User: A tyrosine on a strand of the sulfurtransferase TusD, with an arginine beside it, meets the tail of a 71-residue minibinder. How do mutations in that binder affect the interface?

The target sequence is: MLSYCLLVTGPAYGTQQASSALQFAQALLAEGHKLESVFFYREGVLNANQLTSPANDEFDLVRGWQQLGDVHQVALNVCVAAALRRGIADSQQATQLNLVGANLQPGFILSGLGELAQSVLTYDRVIQF

The starting binder is: GYIPTKADYRDIRHLAAGVVKSKADAKRHLRRARQTSSRGLRASYLDAHAGDLNRIRFLYMIMHDFRNGPQ

Predicted starting complex, target first:
Amino acid sequence: MLSYCLLVTGPAYGTQQASSALQFAQALLAEGHKLESVFFYREGVLNANQLTSPANDEFDLVRGWQQLGDVHQVALNVCVAAALRRGIADSQQATQLNLVGANLQPGFILSGLGELAQSVLTYDRVIQF
Amino acid sequence: GYIPTKADYRDIRHLAAGVVKSKADAKRHLRRARQTSSRGLRASYLDAHAGDLNRIRFLYMIMHDFRNGPQ
């Protein structure tokens, strides 16, 4: 059993990066490894956008991540600076910055680059998508 | 531009120590892979070596982003 963190830098749609990351996460959990966290950075923060509404015949990746986190107790960490720069905010940030509203998907937590650094220094594997 | 905080500089130094350790681990794992006659142990050491190199790449990326601002 190895401990993992996934670094997701690709958006929810438009590339295969994030869908590949979710498939990898499900496979490593099925193999008995420990997925400690997923860190969403750069364009990857778009995976946490509650306002994402895919077509009925598309896999709903945002809710897929939420389900992974809920079922397997995987931390879903979103870089706060990267998120705010790309229009993703939780209620606290929306209030502090006087934004129209919050759109962080439930189950995701705004975090910082320090959390990624700790993961790289602590876990057995960090894999980037 | 971006100006790193005192906490950012402390984190950069901590990551730099991680690079030193990971480089030492990479050398050790490669040496052990070369010394063993077991194919299974050699494969395991080479996998650990690849992991060490990958960790070093991430540490440098994070150090860069601490200096220049999160992306």
């Amino acid at each position: 059993m190895l401990s993992y963190c996934l670094l997701v830098t690709g958006p929810a749609y438009g590339t295969q990066q994030a869908s590949s990351a979710l498939q990898f996460a499900q496979a490593l959990l099925a193999e008995g490894h420990k997925l400690e966290s997923v860190f969403f950075y750069r364009e990857g923060v778009l995976n946490a956008n509650q306002l994402t509404s895919p077509a009925n015949d598309e896999f709903d990746l945002v809710r897929g991540w939420q389900q992974l986190g809920d079922v397997h107790q995987v931390a879903l960490n979103v870089c706060v600076a990267a998120a705010l720069r790309r229009g993703i905010a939780d209620s606290q940030q929306a209030t502090q910055l006087n934004l129209v509203g919050a759109n962080l998907q439930p189950g995701f937590i705004l975090s910082g680059l320090g959390e990624l650094a700790q993961s790289v220094l602590t876990y057995d594997r960090v894999i980037q998508f | 531009g971006y100006i790193p905080t005192k906490a950012d500089y402390r984190d950069i130094r901590h990551l730099a120590a991680g690079v030193v350790k990971s480089k030492a681990d990479a050398k050790r794992h490669l040496r052990r892979a070369r010394q063993t006659s077991s194919r299974g142990l050699r494969a395991s050491y080479l996998d650990a070596h690849a992991g060490d190199l990958n960790r070093i790449r991430f540490l440098y990326m994070i150090m860069h982003d601490f200096r220049n601002g999160p992306q």

Reply: The structures and effects on binding described here are computed, so treat them as plausible estimates and not as measurements. That tyrosine is the target's Tyr41. The binder's second helix lies against a target helix bearing Leu113, Leu116, Ala117, Val120 and Leu121, and reaches a strand bearing Arg125, Val126 and Gln128. Each step is compared with the current lead, initially the starting binder.

User: What does Ile62Leu do?

Reply: Ile62, on the binder's second helix, rests against target Leu113, Leu116, Ala117 and Val120. With leucine, predicted affinity rises, and this becomes the current lead. Leu62 touches the same residues, so the contacts don't explain the gain. Leucine's greater preference for helices may contribute.

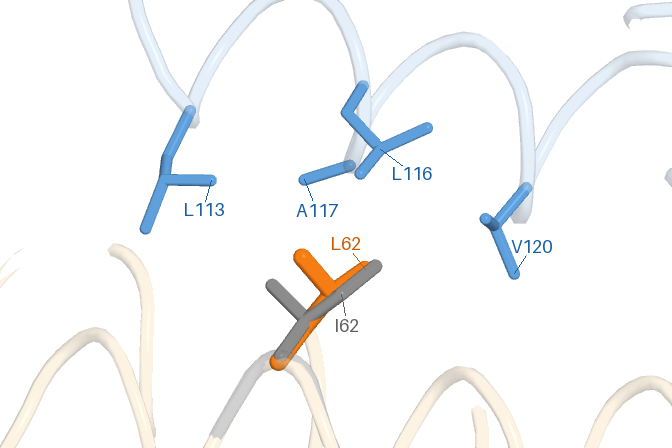
Ile62Leu is shown with the old side chain gray, the new one orange, and target Leu113, Leu116, Ala117 and Val120 blue. Dashes in these pictures mark polar contacts in a single prediction; only those that persist from model to model count as bonds in the text.

User: What about Phe58Leu+Leu62Tyr?

Reply: Binder Phe58, a turn from Leu62, contacts target Leu7, Val120, Val126 and Gln128, while Leu62 covers the hydrophobic patch just described. The pair ranks lower and is dropped. Leu58 keeps target Val120 and Val126. Tyr62 meets target Leu113, Gly114 and Ala117 but loses Leu116 and Val120, and binder Phe66 leaves Leu113. Tyrosine may be too bulky, though this step alone can't separate the mutations.

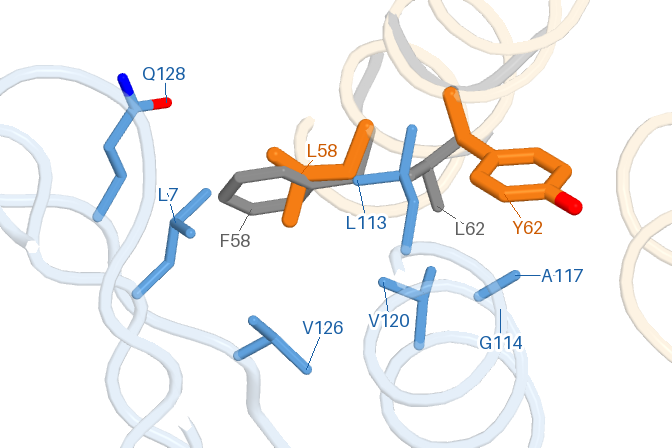
Phe58Leu+Leu62Tyr is shown with target Leu7, Leu113, Ala117, Val120 and Val126.

User: And Arg55Trp?

Reply: Arg55, on the binder's second helix, hydrogen-bonds to the backbone of target Val120 and Tyr123. The modelled interaction gets weaker, so arginine stays. Trp55 lies against target Val120 and Val126 without those bonds. Binder Asp47 also loses its salt bridge to target Arg125, and binder Asn54 its bond to the target's Val126 backbone. New packing elsewhere apparently can't replace this polar network.

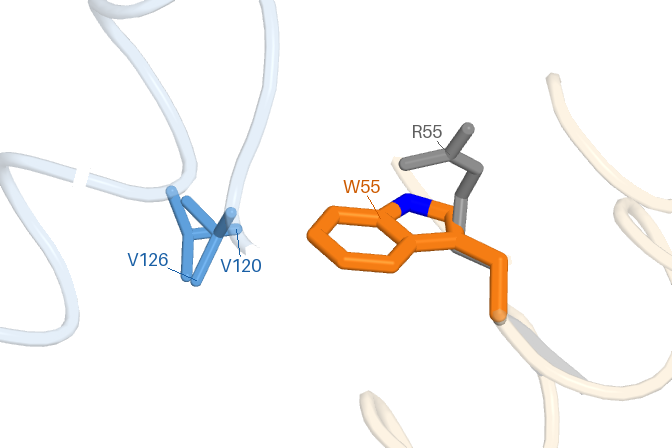
Arg55Trp is shown by target Val120 and Val126, with the old binder laid onto the new pose.

User: How does Asp65Phe fare?

Reply: Asp65, late in the binder's second helix, touches and hydrogen-bonds to target Tyr41 and forms a salt bridge with Arg42. The ranking hardly moves, and the current lead stands. Phe65 sits against target Tyr41 and Leu113, so hydrophobic contact plausibly offsets the lost polar bonds.

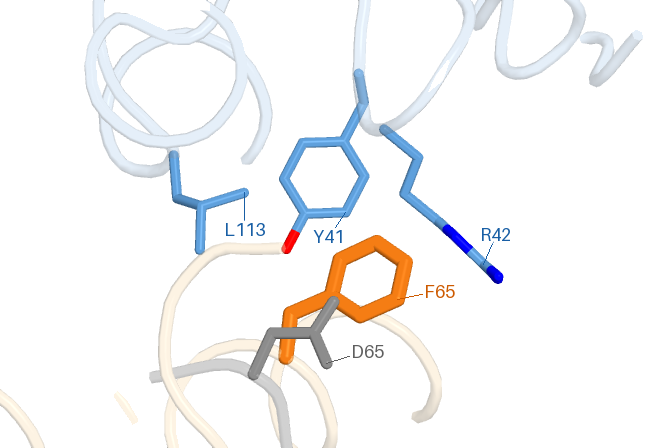
Asp65Phe is shown with target Tyr41, Arg42 and Leu113.

User: What happens with Asp47Tyr+Arg55Trp?

Reply: Asp47, on the binder's second helix, pairs with target Arg125, and binder Arg55 bonds to the target backbone. Predicted affinity falls sharply, and neither mutation is kept. Tyr47 finds no stable partner, Trp55 touches only target Val126, and binder Asn54 and Phe58 lose contacts too. The drop exceeds that of Arg55Trp alone, suggesting that Tyr47 adds harm in this setting.

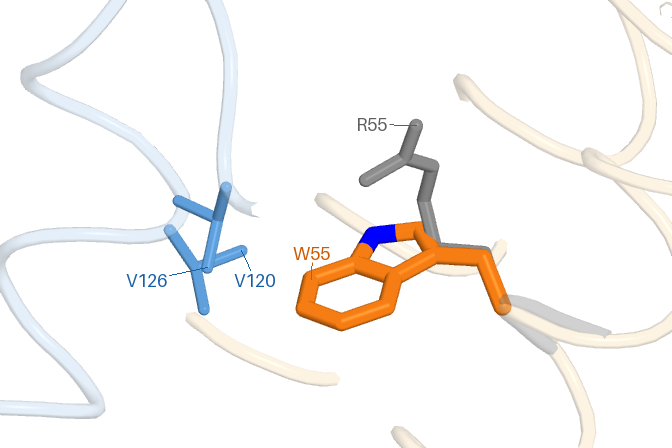
Arg55Trp is shown near target Val120 and Val126, with the old binder superposed on the new pose.

User: And Asp65Thr?

Reply: Binder Asp65 engages target Tyr41 and Arg42. Threonine is disfavored by the calculation and set aside. It touches only target Leu113, and binder Gln71 stops packing against Tyr41. Threonine seems to give up the polar bonds without phenylalanine's compensating reach to that tyrosine.

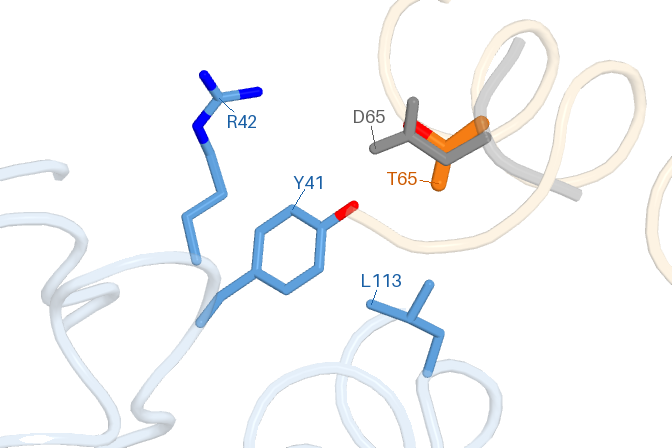
Asp65Thr is shown with target Tyr41, Arg42 and Leu113.

User: What does Pro70Val do?

Reply: Pro70, in the binder's tail loop, rests on target Ala81 and makes a backbone hydrogen bond to Arg85. The variant ranks lower, so proline stays. Valine keeps both contacts and adds target Tyr41 and Leu113, which leaves the loss unexplained. Proline's ring may help by restraining the tail.

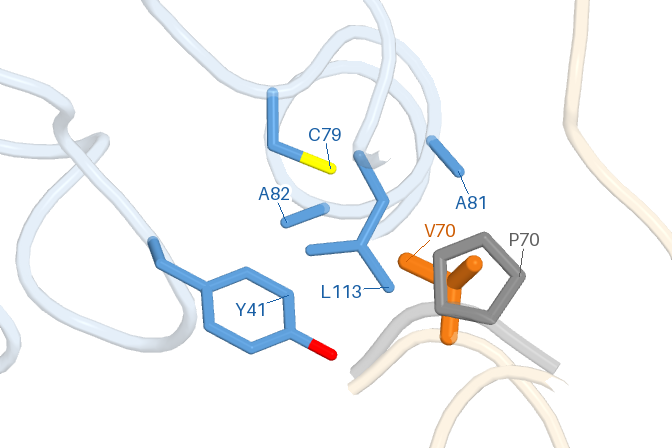
Pro70Val is shown with target Tyr41, Cys79, Ala81, Ala82 and Leu113.

User: How about Leu62Gly?

Reply: Binder Leu62 sits among target Leu113, Leu116, Ala117 and Val120. The modelled interaction gets far weaker, and leucine is retained. The binder can no longer be placed reliably, so no new contacts can be read. Glycine probably leaves the hydrophobic patch uncovered and loosens the helix.

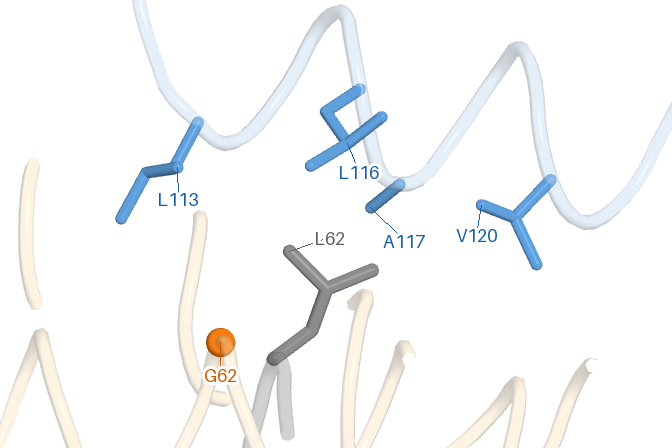
Leu62Gly is shown with target Leu113, Leu116, Ala117 and Val120.

User: And Phe66Gln?

Reply: Phe66, a helical turn beyond Leu62 in the binder, covers target Leu113 and Ala117. Predicted affinity falls, and the mutation is dropped. Gln66 makes no lasting contact with the target, probably because a polar amide suits this nonpolar surface poorly.

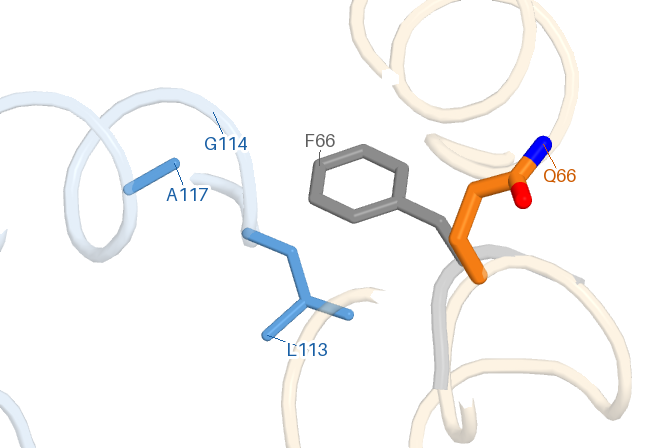
Phe66Gln is shown with target Leu113, Gly114 and Ala117.

User: What comes of Asp47Asn?

Reply: Binder Asp47 forms the salt bridge with target Arg125. Predicted affinity is essentially unchanged, and aspartate stays. Neutral Asn47 only grazes Arg125, so the charge pair seems to contribute little by itself.

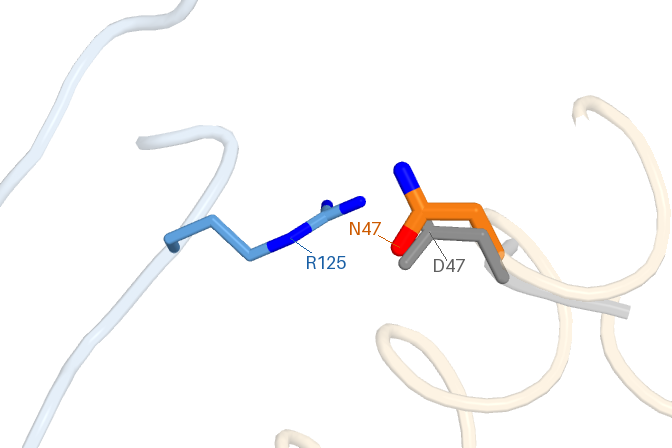
Asp47Asn is shown beside target Arg125.

User: What about Phe58Leu alone?

Reply: Binder Phe58 touches target Leu7, Val120, Val126 and Gln128. The calculation favors leucine, so the current lead now carries Ile62Leu+Phe58Leu. Leu58 keeps only target Val120 and Val126, so added contact isn't the reason; a smaller side chain may settle between the valines more easily. This also points to Leu62Tyr as the liability in the earlier pair.

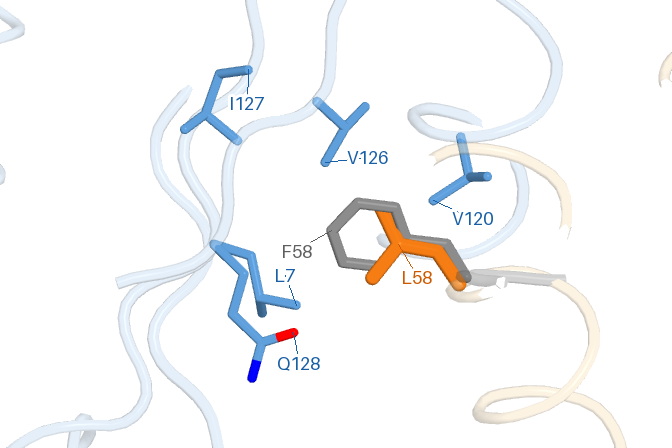
Phe58Leu is shown with target Leu7, Val120, Val126, Ile127 and Gln128.

User: How does Phe66Val fare?

Reply: Binder Phe66 lies over target Leu113 and Ala117. The variant ranks about level with the current lead and isn't adopted. Val66 still touches target Leu113, although binder Leu62 loses that contact. Set beside the glutamine result, this suggests that nonpolar character matters more here than a ring.

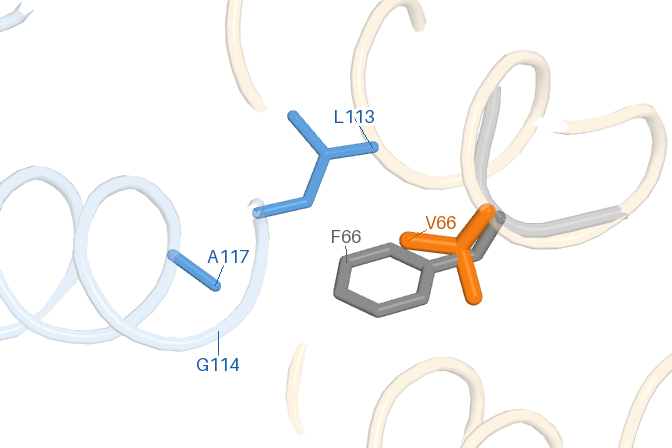
Phe66Val is shown with target Leu113, Gly114 and Ala117.

User: And Asp65Trp?

Reply: Binder Asp65 hydrogen-bonds to target Tyr41 and pairs with Arg42. The modelled interaction holds roughly steady, so aspartate remains. Trp65 leans on target Tyr41 and Leu113, while binder Leu62 loses Leu113. Aspartate, phenylalanine and tryptophan all reach Tyr41 and threonine doesn't, which may be the distinction that counts.

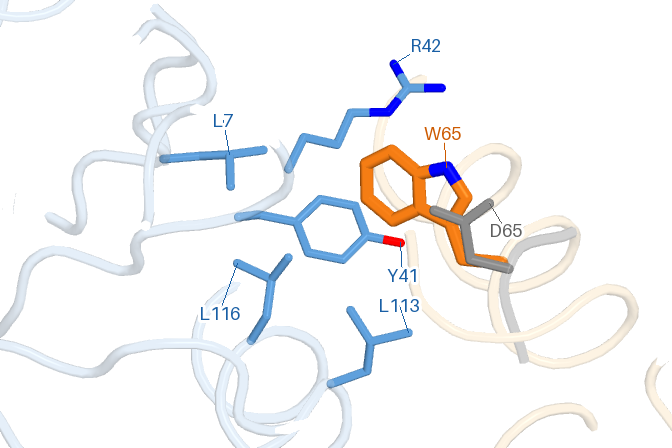
Asp65Trp is shown with target Leu7, Tyr41, Arg42, Leu113 and Leu116.

User: What does Gln71Val do?

Reply: Gln71 ends the binder, touching target Tyr41 and Arg42 and making backbone hydrogen bonds to Tyr41, Arg85 and Arg86. The calculation shows no clear preference, and glutamine stays. Val71 keeps everything but the Arg85 bond. Bonds made through the backbone presumably depend little on the side chain.

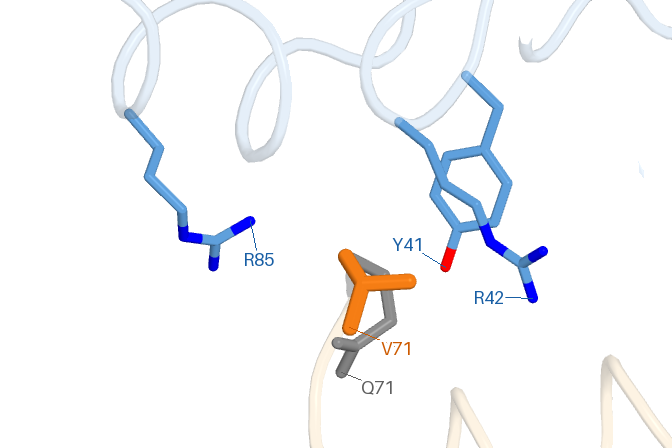
Gln71Val is shown with target Tyr41, Arg42 and Arg85.

User: What about His14Arg+Gly51Ala?

Reply: His14, on the binder's first helix, just brushes target Leu121, and Gly51, on its second, has no consistent target contact. The modelled interaction gets stronger, and both mutations join the current lead. Arg14 hydrogen-bonds to target Gln118 and lies along Leu121, while Ala51 meets target Arg125. Arginine's reach and alanine's helix preference could both help, but neither mutation is tested alone.

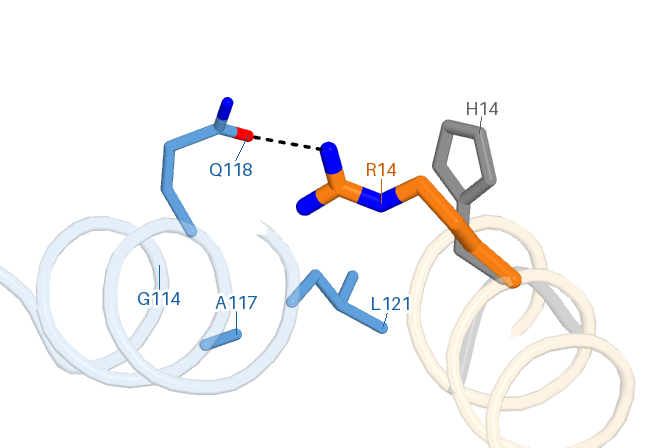
His14Arg is shown with target Gly114, Ala117, Gln118 and Leu121.

User: And Arg57Met+Leu59Ala?

Reply: On the binder's second helix, Arg57 hydrogen-bonds to target Gln128, and Leu59 contacts target Val120 and Leu121. Predicted affinity stays about the same, and the pair isn't carried forward. Met57 has no stable partner and Ala59 only skims Val120. New packing of binder Arg55 on target Val120, and of binder Phe66 on target Gly114, may compensate.

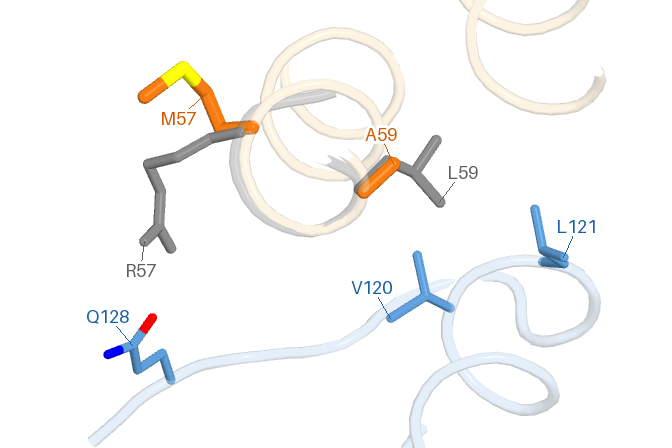
Arg57Met+Leu59Ala is shown with target Val120, Leu121 and Gln128.

User: Which design ranks highest overall?

Reply: The one carrying His14Arg+Gly51Ala+Phe58Leu+Ile62Leu. It ranks far above the start, and its interface is predicted with confidence.

Its sequence is: GYIPTKADYRDIRRLAAGVVKSKADAKRHLRRARQTSSRGLRASYLDAHAADLNRIRLLYMLMHDFRNGPQ

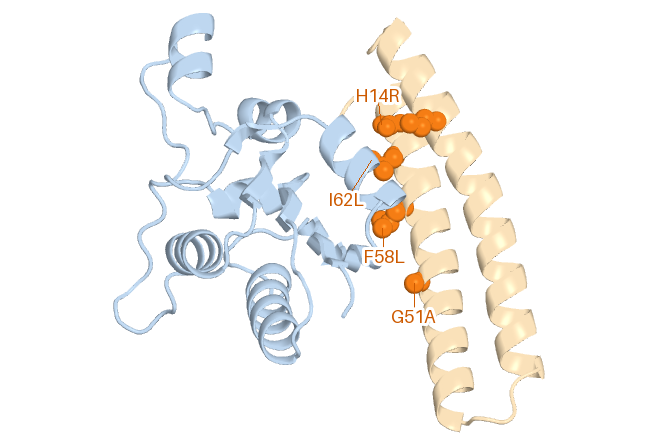
The whole final complex is shown with the target pale blue, the binder pale orange, and the side chains of His14Arg+Gly51Ala+Phe58Leu+Ile62Leu as orange spheres.

User: What does this target want from a binder?

Reply: The predictions favor a helix with medium-sized aliphatic side chains at the center of the interface: leucine at binder position 62 against target Leu113, Leu116, Ala117 and Val120, and leucine at 58 against target Val120 and Val126. Binder position 66 does well with a nonpolar residue, either phenylalanine or valine.

Around that core, they favor binder Arg55 bonding to the target backbone, a residue at 65 that reaches target Tyr41, and proline at 70. Binder Arg14 and Ala51 are favored as a pair. The calculation tolerates Asp47Asn, Gln71Val and Arg57Met+Leu59Ala, so not every modelled bond needs preserving.

It disfavors glycine at binder position 62 strongly, and apparently tyrosine there too. Also to be avoided, by these predictions, are threonine at 65, glutamine at 66, valine at 70 and tryptophan at 55, especially together with tyrosine at 47.